# Substitutions in a minibinder against an organic solvent tolerance-like domain

An arginine stood out from one strand of the target, and in the starting model the binder's aspartates gathered around it. The target was an organic solvent tolerance-like N-terminal domain-containing protein, and the binder was an 88-residue minibinder that met it with its second and third helices. Every structure and binding outcome here was a prediction, with no affinity measurement behind it.

Target sequence: MIKAGTRYITPSGAELVVTKGGDGVLTDGEVPLQEKDSSNGFDGTATSADAMTINLGRRYQSDEEGVTVLVTKAGQCDLRYNGAPMEVQQPRKLPSSD

Starting binder sequence: VDEALFERRMVERMERAARRRPRSEEEFDVLMTRALDAFFDELDARLRAELGPGDEAAKQSYREYFYRRFERLRERLYREFVRRLAAQ

A model of the two together, with the target as the first chain:
Amino acid sequence: MIKAGTRYITPSGAELVVTKGGDGVLTDGEVPLQEKDSSNGFDGTATSADAMTINLGRRYQSDEEGVTVLVTKAGQCDLRYNGAPMEVQQPRKLPSSD
Amino acid sequence: VDEALFERRMVERMERAARRRPRSEEEFDVLMTRALDAFFDELDARLRAELGPGDEAAKQSYREYFYRRFERLRERLYREFVRRLAAQ
């Protein structure tokens, strides 16, 4: 169970906050993310070959359940929800521009 | 936790960030994200100091409460930001 407002940290030290929750699991590749306040650290985890830079201020969203996270510290991460890669959300369009 | 004090500190951080006059959506998002991160650092430190390890549900309720209020203010500040850019 992932709840809005929960902060997570990744093996590379990237951080994110959940903006829309769901019943699944966030991972970096196969490694479950840990809540920032209760993290025990990550045992010698090597960076996944599929890792990419997740960027400060960007939102990433799952296809399943629309789980969304906001990156608060950038880092290398193969960000997944229930094993499926999360995709960066496109920038918002400006309102009322003809 | 003093909710009124912490809400005021959250608002001060967000309004200070908005006063830096971001020039793009990316810059606006970065400034607001930094304000949220700094505020949550302060909130989590206070929650650890005032609530015991067995009070995780209460801690989570505070995080959800403040995140919801952050998002409402962020949306208002975003509209003001867009209008200001369009007026230039």

That arginine was target R7. Helix 2 of the binder ran past it and across a patch formed by target L56, G57, L70 and T72, while helix 3 reached target K3, G5, T19 and R59. Each mutant carried one substitution in the binder and was compared with the parent sequence, meaning the best design up to that point.

1. D44E lengthened an aspartate on helix 2 that formed a salt bridge with target R7 and lay near the like charge of target D37. Predicted binding was weaker, and the parent sequence stayed. The mutant could not be placed reliably on the target. Since the charge was unchanged, reach may have mattered, with the extra methylene putting the carboxylate in a poorer spot between an attractive neighbor and a repulsive one.

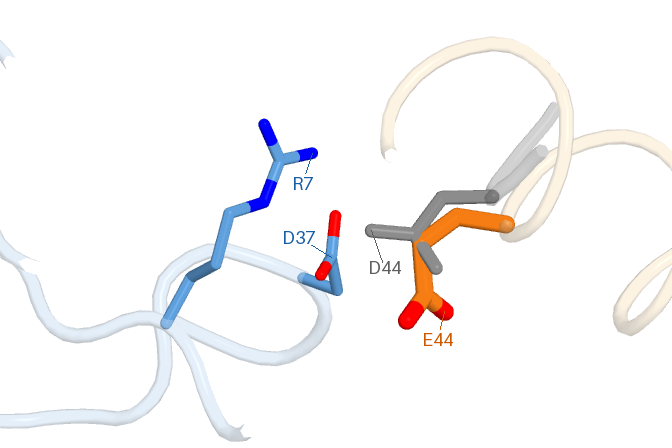
Binder substitution D44E beside target R7 and D37, with the old side chain in gray, the new one in orange and target residues in blue. Throughout, dashed lines are the polar contacts of just the one model drawn; the description keeps to bonds found in a majority of the models.

2. T33I replaced the helix 2 threonine that rested against target L56, G57, L70 and T72. This mutant scored below the parent sequence and was dropped. Its binding arrangement was uncertain. Isoleucine might seem a natural partner for leucines, but the position possibly had little room for added bulk, or favored the threonine hydroxyl.

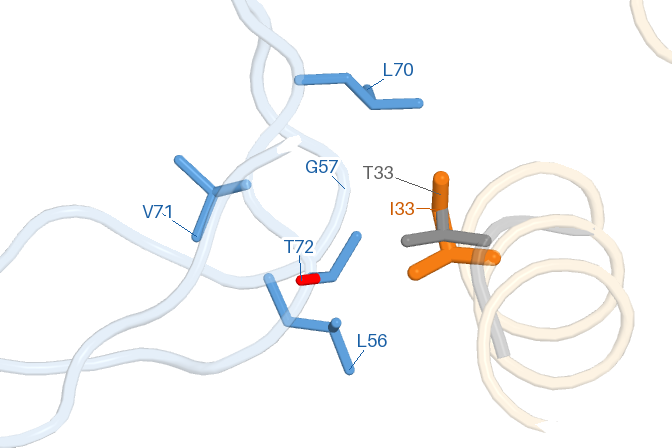
T33I with target L56, G57, L70, V71 and T72.

3. E64D shortened a helix 3 glutamate that only grazed target K3 and A4. Predicted affinity decreased, so glutamate stayed. No dependable model of the complex emerged, and so light a contact hardly explained the loss. Perhaps a negative charge held closer to the backbone suited the site poorly, or aspartate's lower helix propensity played a part.

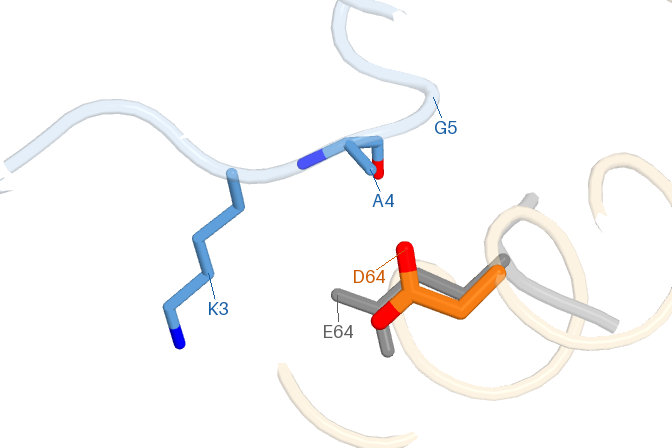
E64D near target K3, A4 and G5.

4. E71I put a branched hydrocarbon in place of the helix 3 glutamate that formed a salt bridge with target R59. The substitution was computed to be unfavorable and was not kept. The binder's position on the target became doubtful. The lost charge was one possible cause, and a nonpolar group beside an arginine was another.

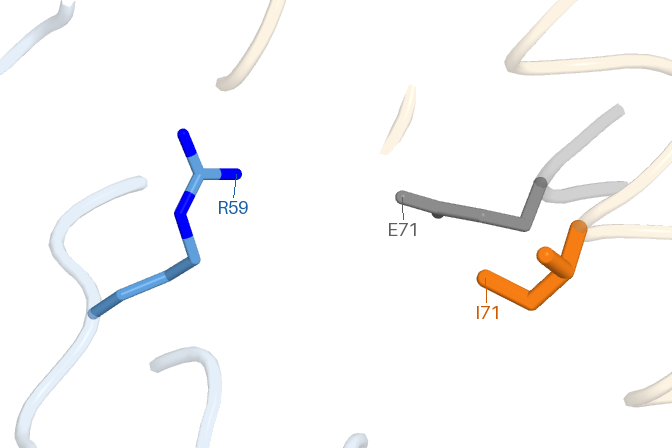
E71I beside target R59.

5. E71Q exchanged the same glutamate, the partner of target R59, for its neutral amide. Predicted binding was about the same, and the parent sequence stood. Q71 made no lasting contact with the target, while binder Y78 came to rest on target R92. The salt bridge therefore seemed dispensable, which suggested that isoleucine had suffered more from its shape or nonpolar character than from its lack of charge.

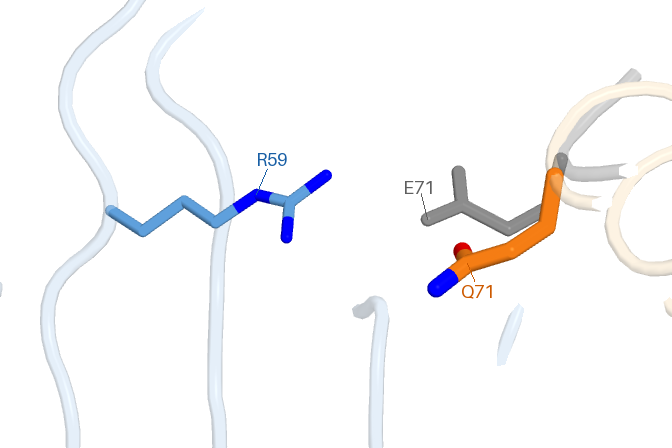
E71Q beside target R59.

6. R74F introduced an aromatic ring on helix 3, where the binder's arginine had sat close to the like charge of target R59. It was expected to hurt binding, and arginine remained. The prediction offered no trustworthy placement. Whatever was gained by removing the repulsion was apparently outweighed by the loss of the arginine or the arrival of the ring.

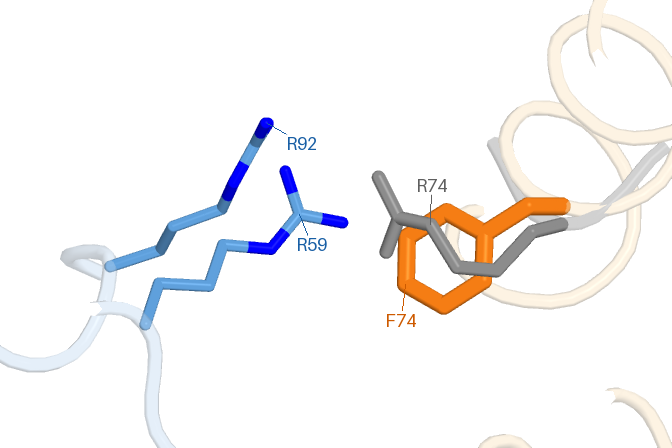
R74F laid onto the pose of the parent sequence, with target R59 and R92.

7. R74L gave that same neighbor of target R59 a smaller, aliphatic side chain that generally suits helices. The mutant scored below the parent sequence and was set aside. Again the complex was poorly defined. With both a ring and a chain disfavored, the position probably preferred a polar or charged residue, although the target contacts did not show why.

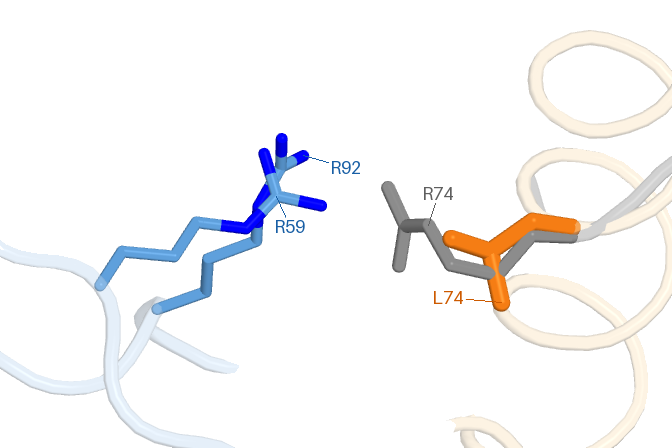
R74L laid onto the pose of the parent sequence, with target R59 and R92.

8. E64Q removed the charge, but kept the length, of the glutamate that brushed target K3 and A4. Predicted affinity increased, and this mutant became the parent sequence. Q64 touched the same residues just as lightly, and binder R63 lost its salt bridge with target D37, so the contacts did not account for the gain. Taken with E64D, the result suggested that a longer, neutral side chain suited this edge better than an acid, despite the nearby lysine.

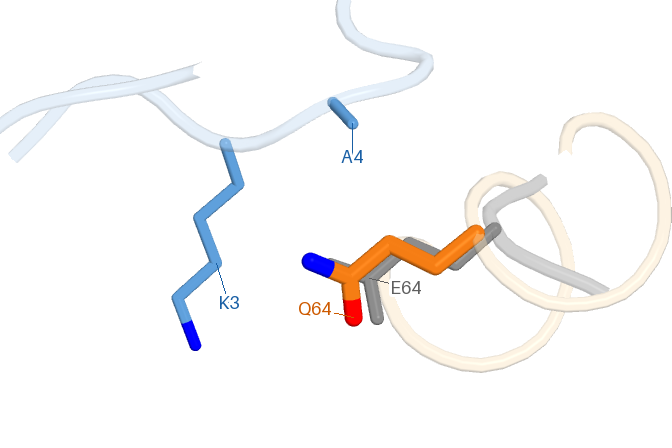
E64Q near target K3 and A4.

9. E71M placed a flexible, unbranched, nonpolar side chain where glutamate paired with target R59. Predicted binding was far weaker, and the substitution was discarded. No reliable bound arrangement was found. Methionine fits helices well, so branching alone was unlikely to explain the pattern at this position. A need for polarity fitted isoleucine, glutamine and methionine together.

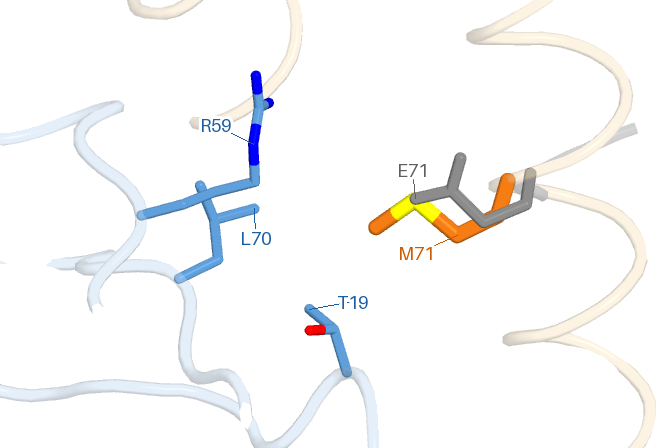
E71M with target T19, R59 and L70.

10. Q60S trimmed a helix 3 glutamine that lay against target K3 and hydrogen-bonded to target T6 and the backbone of target A4. The change was computed to be favorable and joined E64Q in the parent sequence. S60 gave up those hydrogen bonds and only skimmed K3. Elsewhere, binder R63 regained its salt bridge with target D37, and binder F40 lost contact with target V17. A smaller residue may have let this part of the helix settle more comfortably.

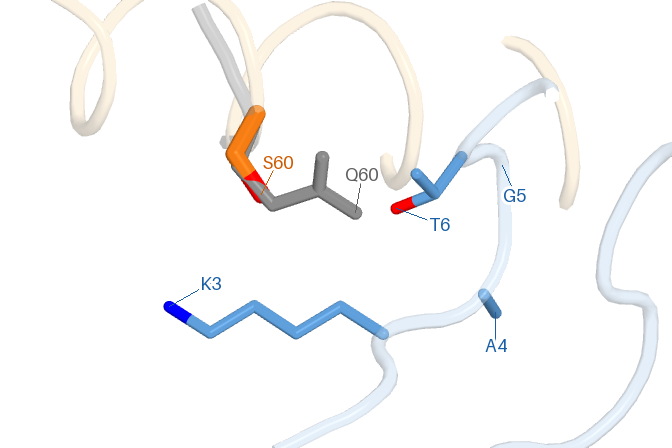
Q60S with target K3, A4, G5 and T6.

11. E75R reversed the charge of a helix 3 glutamate that had no consistent contact with the target. Predicted affinity decreased sharply, and the parent sequence was retained. The mutant had no well-defined position from which to read contacts. One inference was electrostatic: another positive charge next to binder R74 might have been unwelcome near target R59 and R92. An effect within the binder itself was also possible.

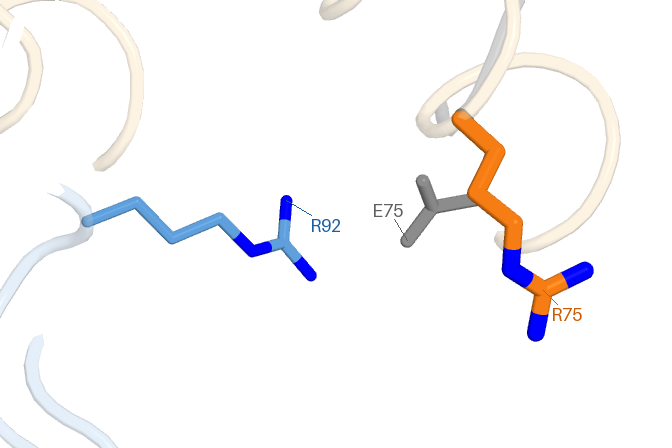
E75R with target R92.

12. D37N neutralized the binder's own D37, on helix 2. That aspartate formed salt bridges with target R7 and K73, made a backbone hydrogen bond with R7, leaned on target T72 and lay near the like charge of target E15. The mutant scored about level with the parent sequence and was not adopted. N37 hydrogen-bonded to R7 and still met T72. Binder F40 traded its contact with target G5 and its backbone bond to R7 for contact with target V17, binder A57 and S60 settled against target K3, and binder R63 parted from target D37. Relief from the repulsion with E15 may have helped offset the lost salt bridges.

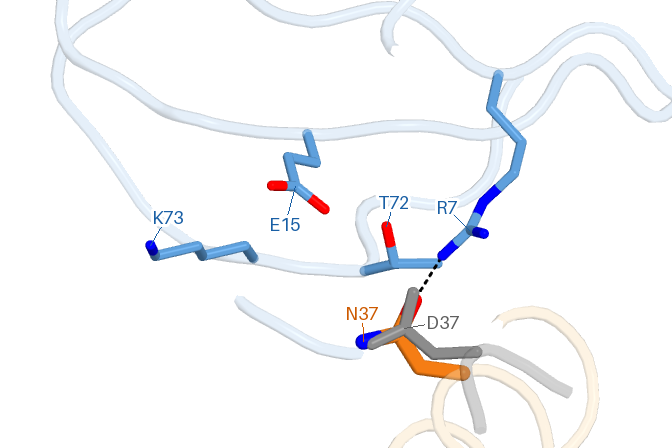
Binder D37N among target R7, E15, T72 and K73.

13. Y67M swapped the helix 3 tyrosine that rested on target T19 for methionine. Predicted binding was stronger, and the parent sequence became E64Q+Q60S+Y67M. M67 spread across target A4, G5, V17 and T19, and binder Q64 closed onto A4, although binder D37 lost its salt bridge with target K73. A flexible nonpolar chain probably followed this surface of small residues better than a rigid ring could.

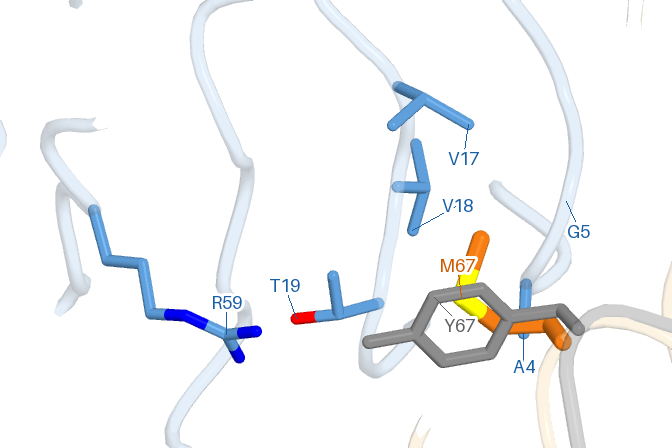
Y67M with target A4, G5, V17, V18, T19 and R59.

14. S60E put an acid in place of the serine that lightly touched target K3. The substitution was expected to hurt binding, so serine stayed. E60 did lie against K3 and form a salt bridge with it, and the contacts alone did not explain the result. Exposed ion pairs often repay little of their cost in desolvation and lost mobility. With glutamine and glutamate both behind serine, small size seemed to count for more.

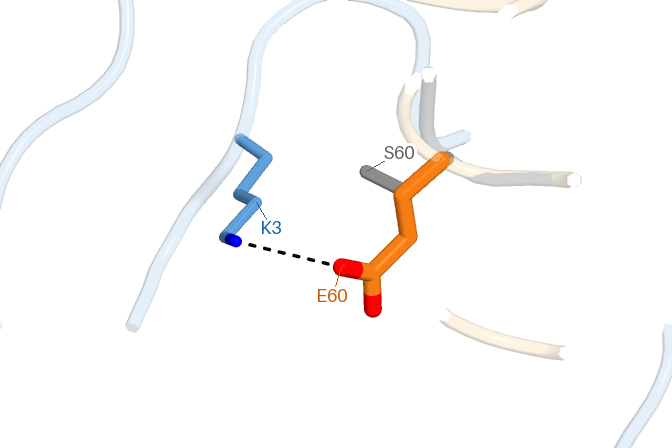
S60E beside target K3.

15. D41Q replaced a helix 2 aspartate, salt-bridged to target R7, with a longer, neutral amide. Predicted affinity decreased, and the mutant was left behind. Q41 scarcely reached R7. Binder D37 also lost its salt bridge to that arginine, and both it and binder F40 lost their backbone hydrogen bonds with it. New contacts from binder D44 to R7 and binder V82 to target L94 did not compensate. D41 plausibly helped hold the whole arrangement around R7 in place.

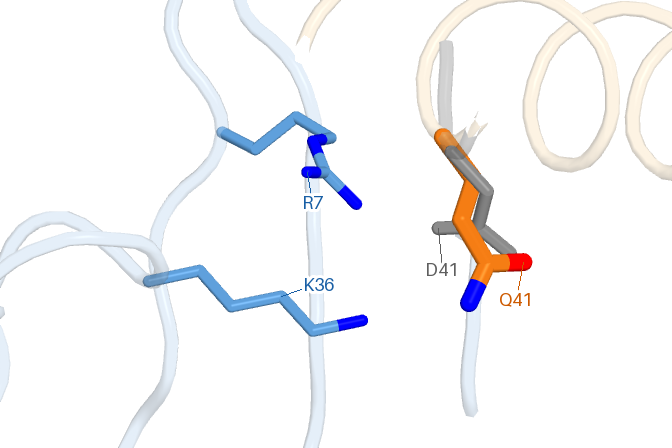
D41Q with target R7 and K36.

16. T33Y set a large aromatic side chain where threonine met target L56, G57, L70 and T72. It scored far below the parent sequence and was rejected. Y33 touched the same residues, but binder V30 came away from L56 and binder D37 from T72. The ring probably propped helix 2 off the surface, a reading that also fitted the milder loss with isoleucine.

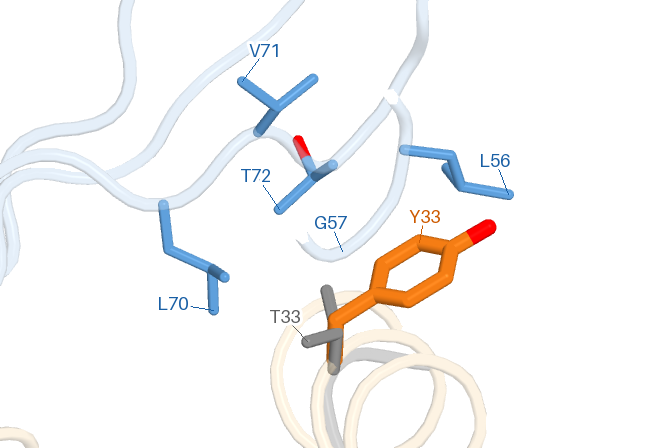
T33Y with target L56, G57, L70, V71 and T72.

17. E71P brought proline into helix 3 at the glutamate that paired with target R59. The change was computed to be unfavorable, and glutamate was kept. P71 had no stable target contact, and binder F40 lost its backbone hydrogen bond with target R7. Binder D37 and R74 also moved away from the like charges of target E15 and R92, respectively. Proline lacked the polarity this position seemed to prefer, and it may have distorted the helix as well.

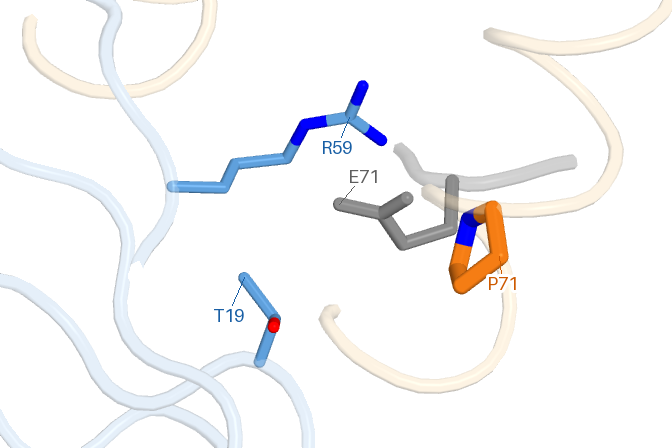
E71P with target T19 and R59.

The best design overall was Q60S+E64Q+Y67M. Its predicted binding was far stronger than that of the starting design, and its interface was modelled with confidence.

Final binder sequence: VDEALFERRMVERMERAARRRPRSEEEFDVLMTRALDAFFDELDARLRAELGPGDEAAKSSYRQYFMRRFERLRERLYREFVRRLAAQ

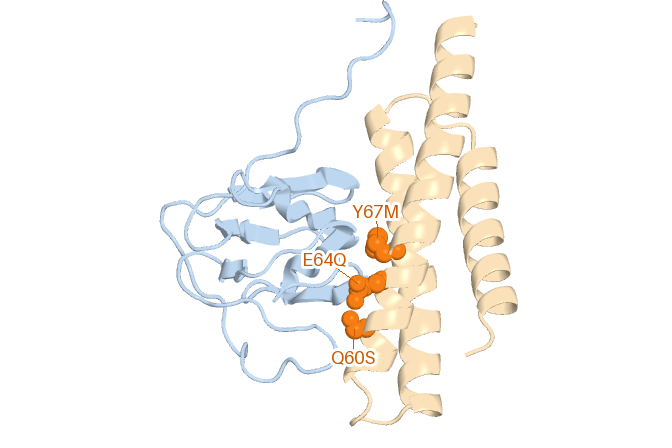
The whole final complex, with the target in pale blue, the binder in pale orange and the side chains of Q60S+E64Q+Y67M as orange spheres.

So what did this target want from a binder? On helix 2, the predictions favored short acids around target R7, supplied by binder D37, D41 and D44, with F40 alongside. Binder position 37 tolerated asparagine, but glutamine at 41 and glutamate at 44 were disfavored. Against target L56, G57, L70 and T72, they favored a compact threonine at binder position 33 over isoleucine or tyrosine. In the final model, binder R48 and R63 also paired with target D37, and binder E25 with target R92, though no mutant tested those positions.

On helix 3, the predictions favored a small residue at binder position 60, a neutral amide at 64, and a flexible nonpolar side chain at 67 to cover target A4, G5, V17 and T19. Toward target R59 and R92, they favored keeping the binder polar, with glutamate or glutamine at 71, arginine at 74 and glutamate at 75. The changes to avoid there were nonpolar residues at 71 or 74, proline at 71 and arginine at 75.